A nanobody against an Lrp/AsnC family regulator

An aspartate on a short, acidic helix was the landmark of this site, which also took in a loop and the strand after it. The target was an Lrp/AsnC family transcriptional regulator from Alphaproteobacteria, and the binder was a 118-residue nanobody. All structures and binding changes described here were computed, and none was checked by experiment.

Target sequence: MIKGIIEGYSLRLTPSYSENQVQAHLLVTLGPKYTASVQSLLRRIPEVRTIYSVSGNFDMIVMVEACSIKRLDAVIDEVGALDGVERTLSSLFLSTRLNR

Starting nanobody: QVQLVESGGGLVQAGGSLRLSCAASGSISSVYMYGWYRQAPGKERELVAAIRAESDSTYYADSVKGRFTISRDNAKNTVYLQMNSLKPEDTAVYYCAAKLDRSYGKYWGQGTQVTVSS

This is the structural model for those sequences.
């Protein structure tokens, strides 16, 4: 009987595959009293790698790294849904053109 | 403009269940995402669950995964939160919110009290 010939398989992942994370940055605007609470919530999201406080039209830049575009998309929506987050703008990183 | 009215809160013993409802009206055909939030006394309001209007994709906070379920009934313009296996730490005012856009803020309901006795 041919059924059961393929009980399973394993993938041997290359080092480059394990390093193929997708990255984005989010520009975030907060309500006036929400900086500490939003930062605390963001620290609990594993895909959030770096948080910068910035000046200008936004309060923070949030660097996000995820295993897939689908997961990245979900994280962006999760950040936008946090209480105290008033605006988000996201940009997906495509390639590094210069790294000094 | 979106108007949201929560109902279904109340007093329940630990281990029990409640179903919250959020009736939506106004410009609801353009809603991007609905969410349930809660605020316990003396604590910050937190996101509990969310659902995308277009795809019904869901998100849950870790503290409620496996116990709470967010859902929608488009015919009734209503978002639900089914809360099972309730714990005293689930005691809070629960708020429904809607986002019309991925980038911008939320419309809020007035909230409904949920109290879980030990």
């Amino acid at each position: 009987m041919i059924k059961g010939i393929i009980e399973g398989y394993s993938l041997r992942l290359t080092p480059s595959y394990s390093e193929n994370q997708v990255q984005a940055h989010l520009l975030v605007t907060l309500g006036p009293k929400y900086t500490a609470s939003v930062q605390s919530l963001l620290r609990r999201i594993p895909e959030v790698r770096t948080i910068y406080s910035v000046s200008g039209n936004f309060d923070m830049i949030v660097m996000v790294e995820a295993c897939s575009i689908k997961r990245l998309d979900a994280v962006i929506d999760e950040v936008g849904a946090l209480d105290g987050v008033e605006r988000t703008l996201s940009s997906l990183f495509l390639s590094t053109r210069l790294n000094r | 403009q979106v108007q949201l009215v929560e109902s279904g809160g109340g007093l329940v013993q630990a281990g029990g269940s409640l179903r919250l409802s959020c009736a939506a009206s106004g410009s609801i055909s353009s809603v991007y995402m609905y969410g349930w939030y809660r605020q316990a006394p003396g604590k910050e309001r937190e996101l509990v669950a969310a659902i995308r209007a277009e795809s019904d994709s869901t998100y849950y906070a870790d503290s409620v995964k496996g116990r709470f379920t967010i859902s929608r009934d488009n015919a009734k313009n209503t978002v639900y939160l089914q809360m099972n296996s309730l714990k005293p730490e689930d005691t809070a005012v629960y708020y429904c919110a809607a986002k019309l856009d991925r980038s911008y803020g939320k419309y809020w309901g007035q909230g409904t009290q949920v109290t879980v006795s030990s």

Numbering is sequential along each chain, with no antibody scheme applied, and every mutation was in the binder. The aspartate was D77, sharing its helix with D73, I76, E78, G80 and A81. The target then turned through L82 to V85 into a strand running from E86 to L89. The starting nanobody served as the reference, the best design so far, until a mutant improved on it.

1. The first mutant combined R52Y in CDR2 with K106R in CDR3. R52 had formed salt bridges with the target's D73 and D77, while K106 had rested on A81 and hydrogen-bonded to the backbone of G80, L82 and V85. With this pair, the binder was expected to bind far less tightly. No reliable pose emerged. Arginine's broad tip may have fitted poorly among carbonyls that suited lysine, but the loss could not be assigned to either mutation.

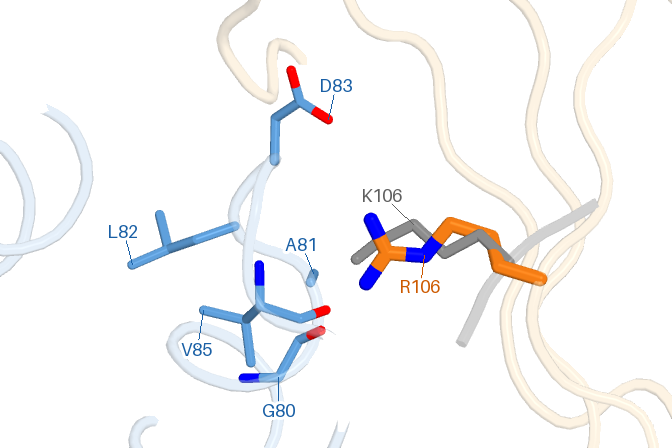
K106R overlaid on the reference pose, with the old side chain gray, the new one orange, and target residues G80, A81, L82, D83 and V85 blue. In every panel, a dashed line is a polar contact in that particular model; the discussion ignores those that don't recur across predictions.

2. S103G removed the side chain of a CDR3 serine that had hydrogen-bonded to the backbone of the target's T88. The takeaway for S103G was that predicted binding deteriorated. The mutant could not be placed with confidence. Glycine can still make backbone hydrogen bonds, so the cost may have come from a more flexible loop.

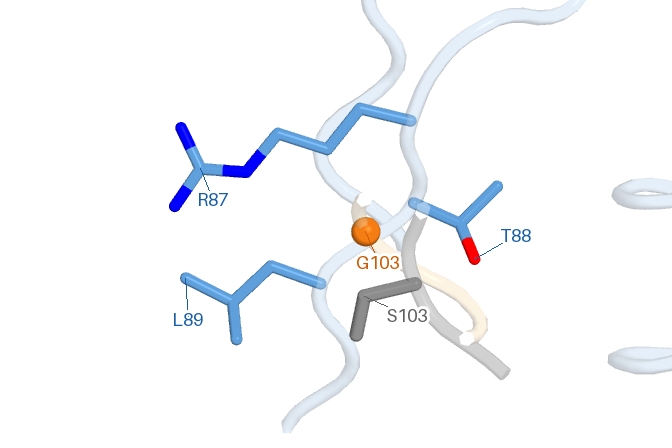
S103G beside target residues R87, T88 and L89.

3. Y104N put a small amide in place of the CDR3 ring that had lain against the target's R87. Basically, Y104N pushed predicted binding neither up nor down. The asparagine only grazed E86 and R87, which suggested that the ring's packing had brought little net benefit. The reference was kept.

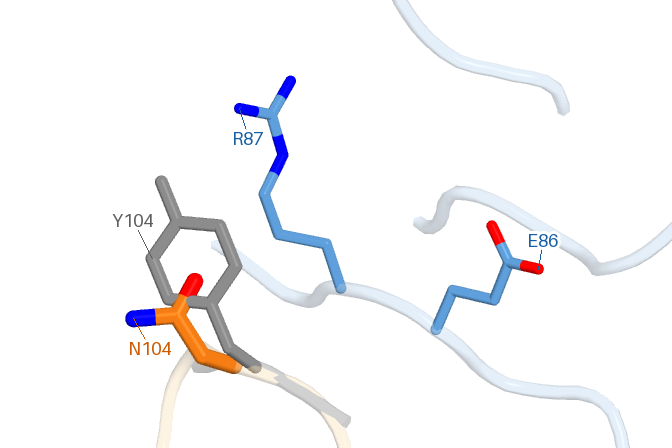
Y104N beside target residues E86 and R87.

4. Y104F and G105N changed adjacent CDR3 residues. Y104 had leaned on the target's R87, and G105 had made a main-chain hydrogen bond with E86. The model suggested that the pair left affinity far lower than before, and it gave no trustworthy pose. Since position 104 had just tolerated losing its ring, suspicion fell on G105N, which might crowd the strand, though it was not tested alone.

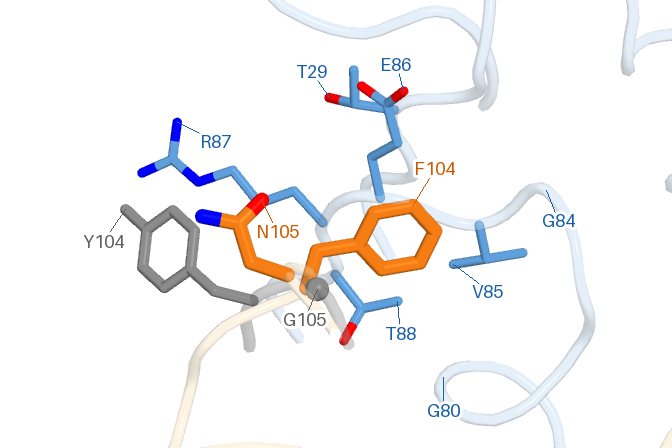
Y104F and G105N overlaid on the reference pose, with target residues including G80, V85, E86, R87 and T88.

5. R102G and Y104R together moved an arginine along CDR3. R102 had formed salt bridges with the target's D73 and D77 and lain across I76. When placed in the reference, these mutations shifted computed binding sharply for the worse. The bound arrangement was uncertain. A nearby positive charge apparently could not replace one positioned at the aspartates, although Y104R may have done harm of its own.

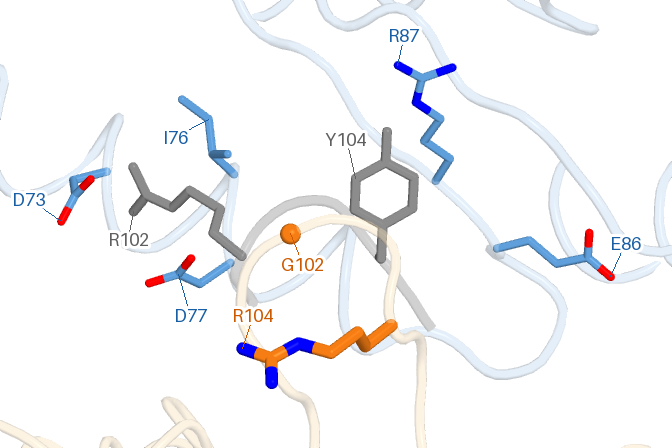
R102G and Y104R overlaid on the reference pose, with target residues D73, I76, D77, E86 and R87.

6. Y32D in CDR1 came with R102K in CDR3. Y32 had packed against the target's D77 and hydrogen-bonded to it, while R102 had engaged D73, I76 and D77. Under these mutations, the modelled affinity moved steeply downward. There was no dependable pose to inspect. An aspartate facing D77 would probably be repelled, and lysine spans neighbouring carboxylates less readily than arginine, so either could have been responsible.

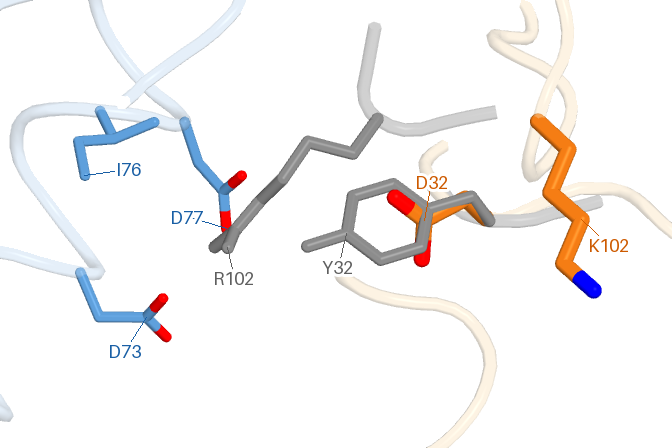
R102K and Y32D overlaid on the reference pose, with target residues D73, I76 and D77.

7. Y104Q replaced the tyrosine resting on the target's R87 with glutamine. With Y104Q, the binder was expected to bind more tightly, and this mutant became the reference. Glutamine only brushed E86 and R87, as asparagine had, so its contacts did not explain the gain. The loop seemed to settle differently: S103 and G105 now touched the strand only lightly, and R102 made a main-chain hydrogen bond with the target's T88.

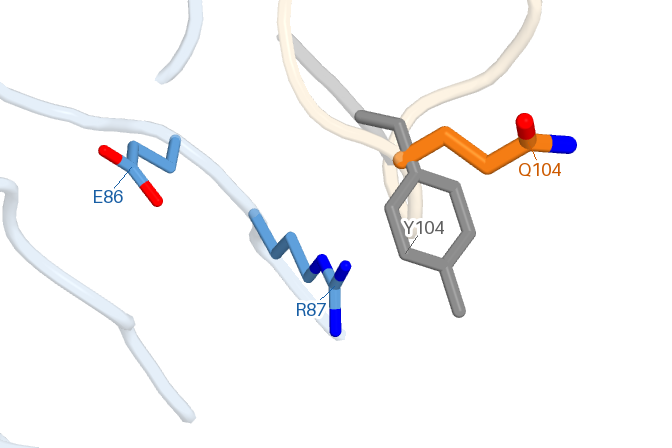
Y104Q beside target residues E86 and R87.

8. K106Q put a neutral amide where the CDR3 lysine had contacted the target's A81 and the backbone of G80, L82 and V85. The takeaway for K106Q was a large predicted deterioration in binding. No convincing complex formed. Carbonyls at the end of a helix make a partly negative nest, and the likely reading was that lysine's ammonium group satisfied it in a way glutamine could not.

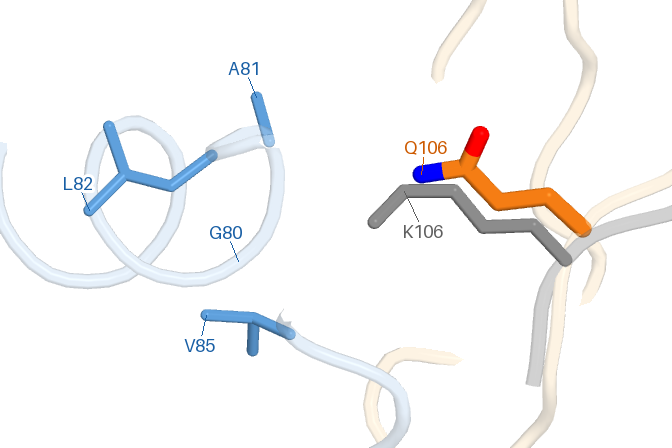
K106Q beside target residues G80, A81, L82 and V85.

9. R52K was paired with S103R. R52 had formed salt bridges with the target's D73 and D77, and S103 had skimmed R87 and T88. In essence, the pair pushed computed binding nowhere, and neither mutation was kept. K52 retained the salt bridges and packed against D77, while R103 hydrogen-bonded to R87 through its own backbone. Both positions seemed to have some latitude, unless opposing effects had cancelled.

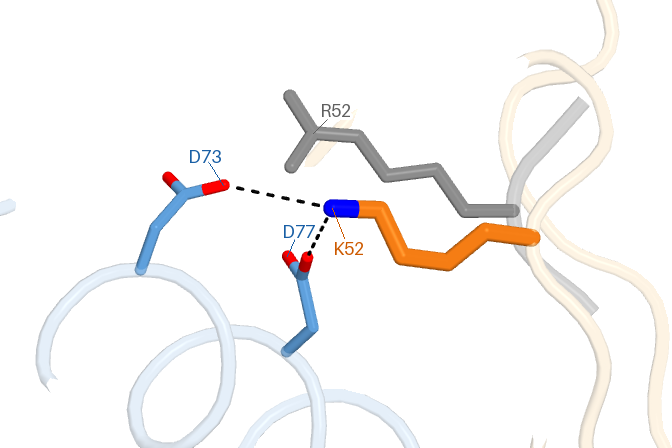
R52K beside target residues D73 and D77.

10. G105Y introduced an aromatic ring at the CDR3 glycine that had lightly touched the target's E86 and R87. The model suggested that G105Y left affinity much lower than before. It could not position the mutant reliably. Glycine had offered so little contact that its value probably lay in its small size or in the backbone angles it allowed.

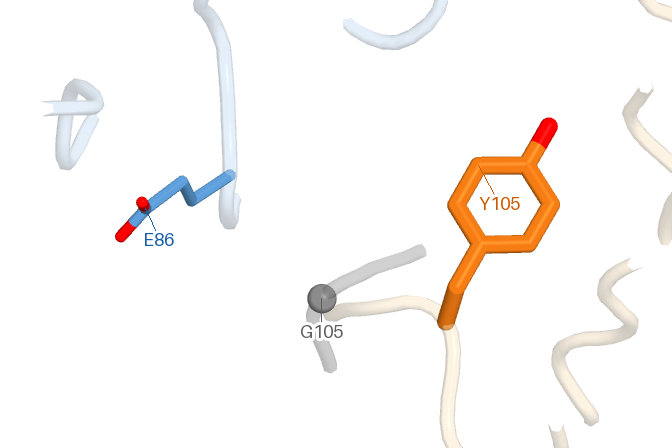
G105Y beside target residue E86.

11. Y32L and S103A each swapped a hydroxyl-bearing side chain for a nonpolar one. Y32 had hydrogen-bonded to the target's D77 and packed against it, and S103 had grazed R87 and T88. Placed in the reference, the pair shifted predicted binding very unfavorably. The new contacts could not be established. Leucine cannot hydrogen-bond to D77 through its side chain, a plausible cause, though the alanine's share remained unknown.

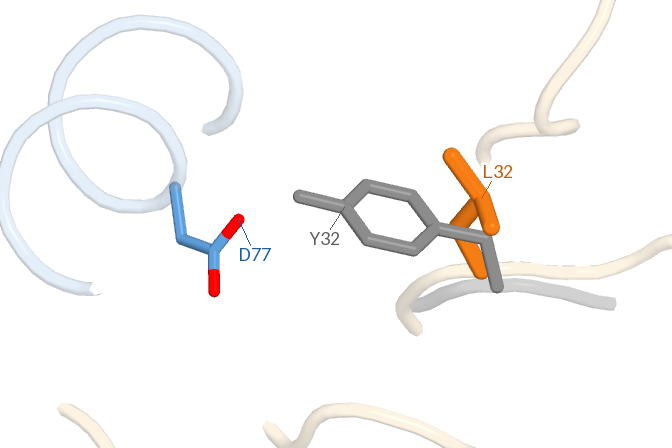
Y32L overlaid on the reference pose, with target residue D77.

12. Y32F and S103V revisited those positions, keeping the ring that had lain on the target's D77 and putting a branched side chain near R87 and T88. Under this pair, the computed affinity moved a long way down, again without a credible pose. The result hinted that position 32 needed its hydroxyl as well as its ring. However, both mutants had also made position 103 nonpolar, so the causes could not be separated.

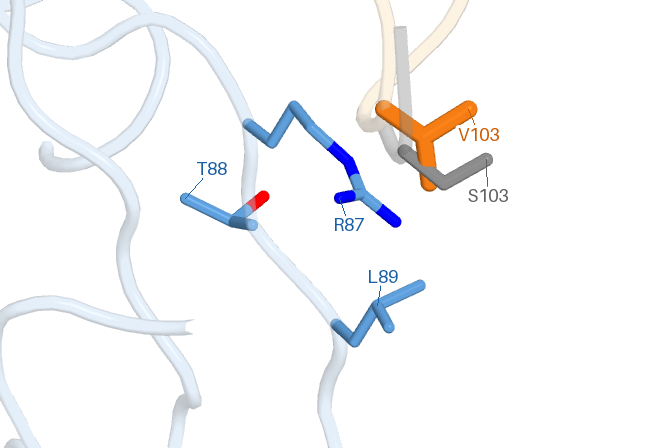
S103V beside target residues R87, T88 and L89.

13. R102L changed only the arginine that had paired with the target's D73 and D77, covered I76 and bonded to the backbone of T88. With R102L, the binder was expected to bind far less tightly. Its placement on the target was unresolved. Leucine could in principle have kept the nonpolar and main-chain contacts, which pointed to the long, charged side chain as the important feature.

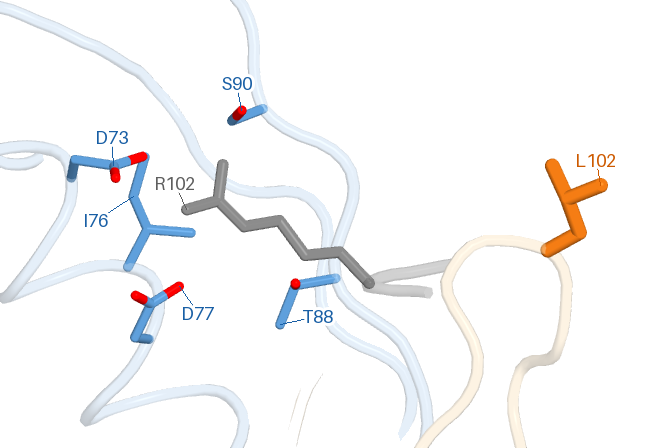
R102L overlaid on the reference pose, with target residues D73, I76, D77, T88 and S90.

14. Y59F took the hydroxyl off a CDR2 tyrosine that had rested against the target's E78. The takeaway for Y59F was that predicted binding held steady. Phenylalanine packed against D77 and E78, so the ring appeared sufficient here. The reference kept its tyrosine.

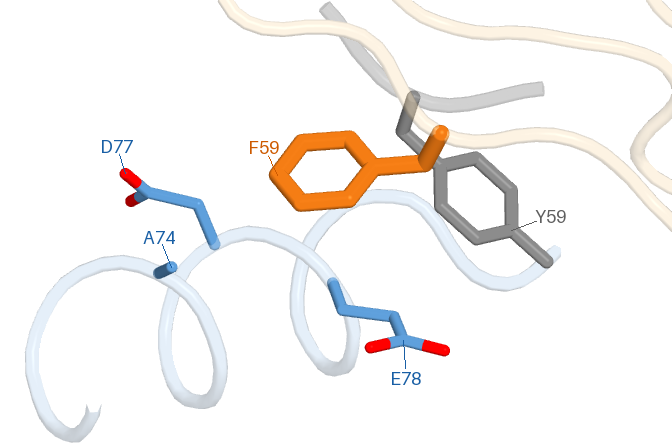
Y59F beside target residues A74, D77 and E78.

15. E54D shortened an acidic CDR2 side chain that had made no lasting contact with the target. Basically, E54D pushed modelled binding upward, and it joined Y104Q in the reference. The aspartate made no lasting contact either, so the interface offered no explanation. Aspartate often suits tight turns and might have steadied CDR2, but that was conjecture.

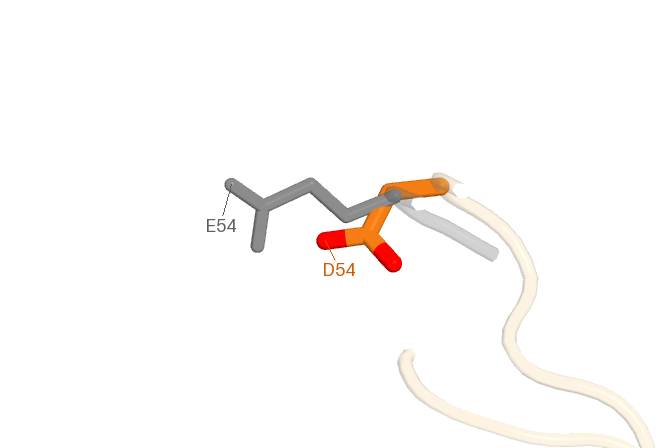
E54D, with no target residue near enough to be drawn.

16. G105P put proline in place of the glycine, which by then only brushed the target's E86. The model suggested that G105P left affinity far below that of the reference. No well-defined pose was found. Proline both adds bulk and restricts the backbone, so this result, like those with tyrosine and asparagine, fitted a need for glycine's compactness or freedom.

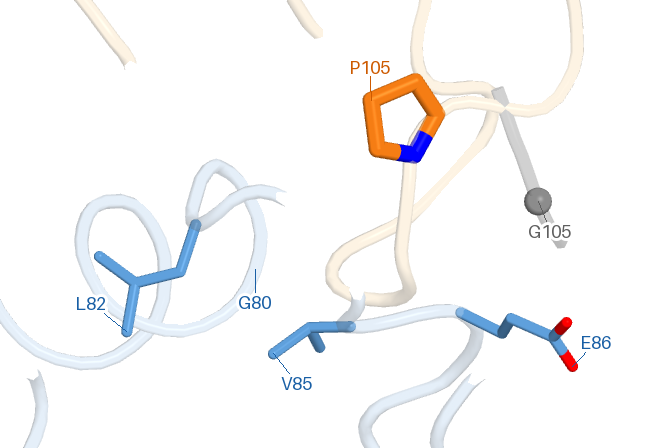
G105P overlaid on the reference pose, with target residues G80, L82, V85 and E86.

17. R52I exchanged the CDR2 arginine, salt-bridged to the target's D73 and D77, for a branched hydrocarbon. When placed in the reference, R52I left predicted binding about where it was, and it was not carried forward. I52 packed against D77, the binder's M33 gained contact with G80, and its Y59 reached D77 and hydrogen-bonded to the backbone of A74. These gains may have offset the lost salt bridges, especially with R102 still available to the aspartates.

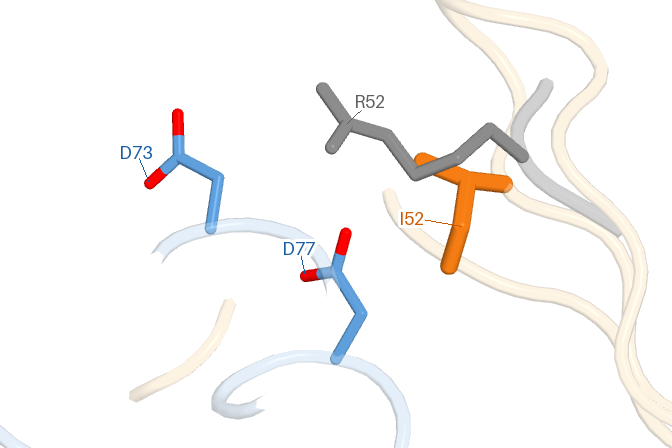
R52I beside target residues D73 and D77.

18. D101S and S103E moved a negative charge along CDR3. D101 had made no persistent target contact, and S103 had skimmed R87, T88 and L89. Under this pair, the predicted affinity moved upward, and the mutant became the reference. S101 still had no steady partner, but E103 packed against L89 and hydrogen-bonded to R87 through its own backbone, while the backbone of K106 gained a hydrogen bond to the target's E86. A closer fit along the strand seemed likely, though neither mutation could be credited alone.

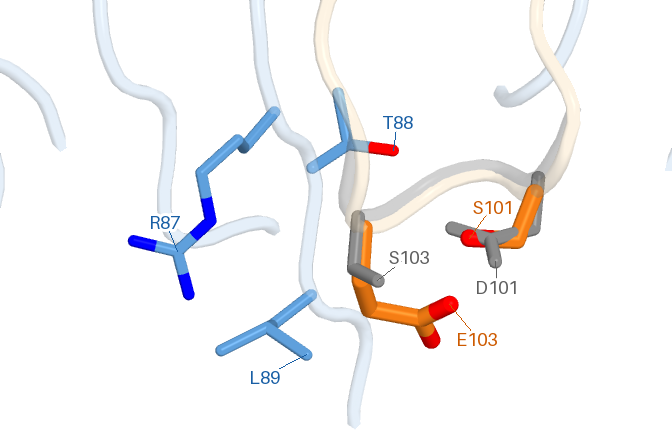
S103E and D101S with target residues R87, T88 and L89.

The best design overall carried E54D, D101S, S103E and Y104Q. It was predicted to bind far better than the starting nanobody, and its interface was modelled with confidence.

Final nanobody: QVQLVESGGGLVQAGGSLRLSCAASGSISSVYMYGWYRQAPGKERELVAAIRADSDSTYYADSVKGRFTISRDNAKNTVYLQMNSLKPEDTAVYYCAAKLSREQGKYWGQGTQVTVSS

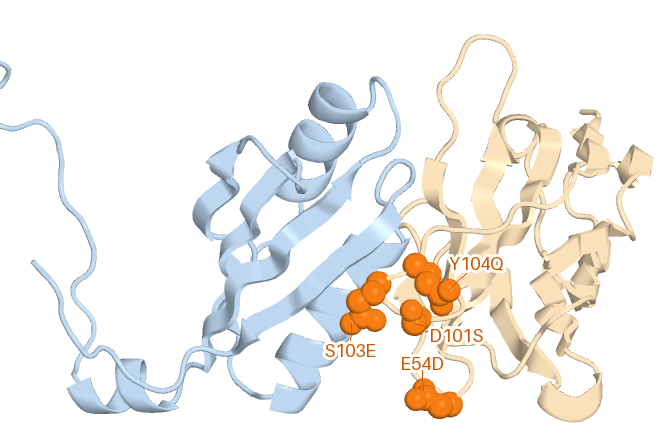
The whole final complex, with the target pale blue, the binder pale orange, and side chains that differ from the start as orange spheres.

What the predictions favored against this target was, above all, well-placed positive charge. The binder's R102 met the target's D73 and D77, and its K106 met the backbone of G80, L82 and V85. A neutral replacement at either position was enough for a large predicted loss, and swaps between lysine and arginine also fared badly, though only tested alongside other mutations. The predictions likewise favored glycine at 105 and, on less direct evidence, a tyrosine at 32 to hydrogen-bond with D77.

The binder's other tested positions allowed more choice. Position 52 accepted isoleucine, or lysine in a double mutant, and phenylalanine sufficed at 59. Glutamine was favored at 104, aspartate at 54, and glutamate at 103 together with serine at 101. The binder's M33 and framework residues Y37 and L47 covered the target's A81, and its R45 paired with D83, but these were never varied. Overall, the predictions favored adjusting residues around the anchors, while avoiding lost charge at 102 or 106, a side chain at 105, glycine at 103 and probably any loss of the hydroxyl at 32.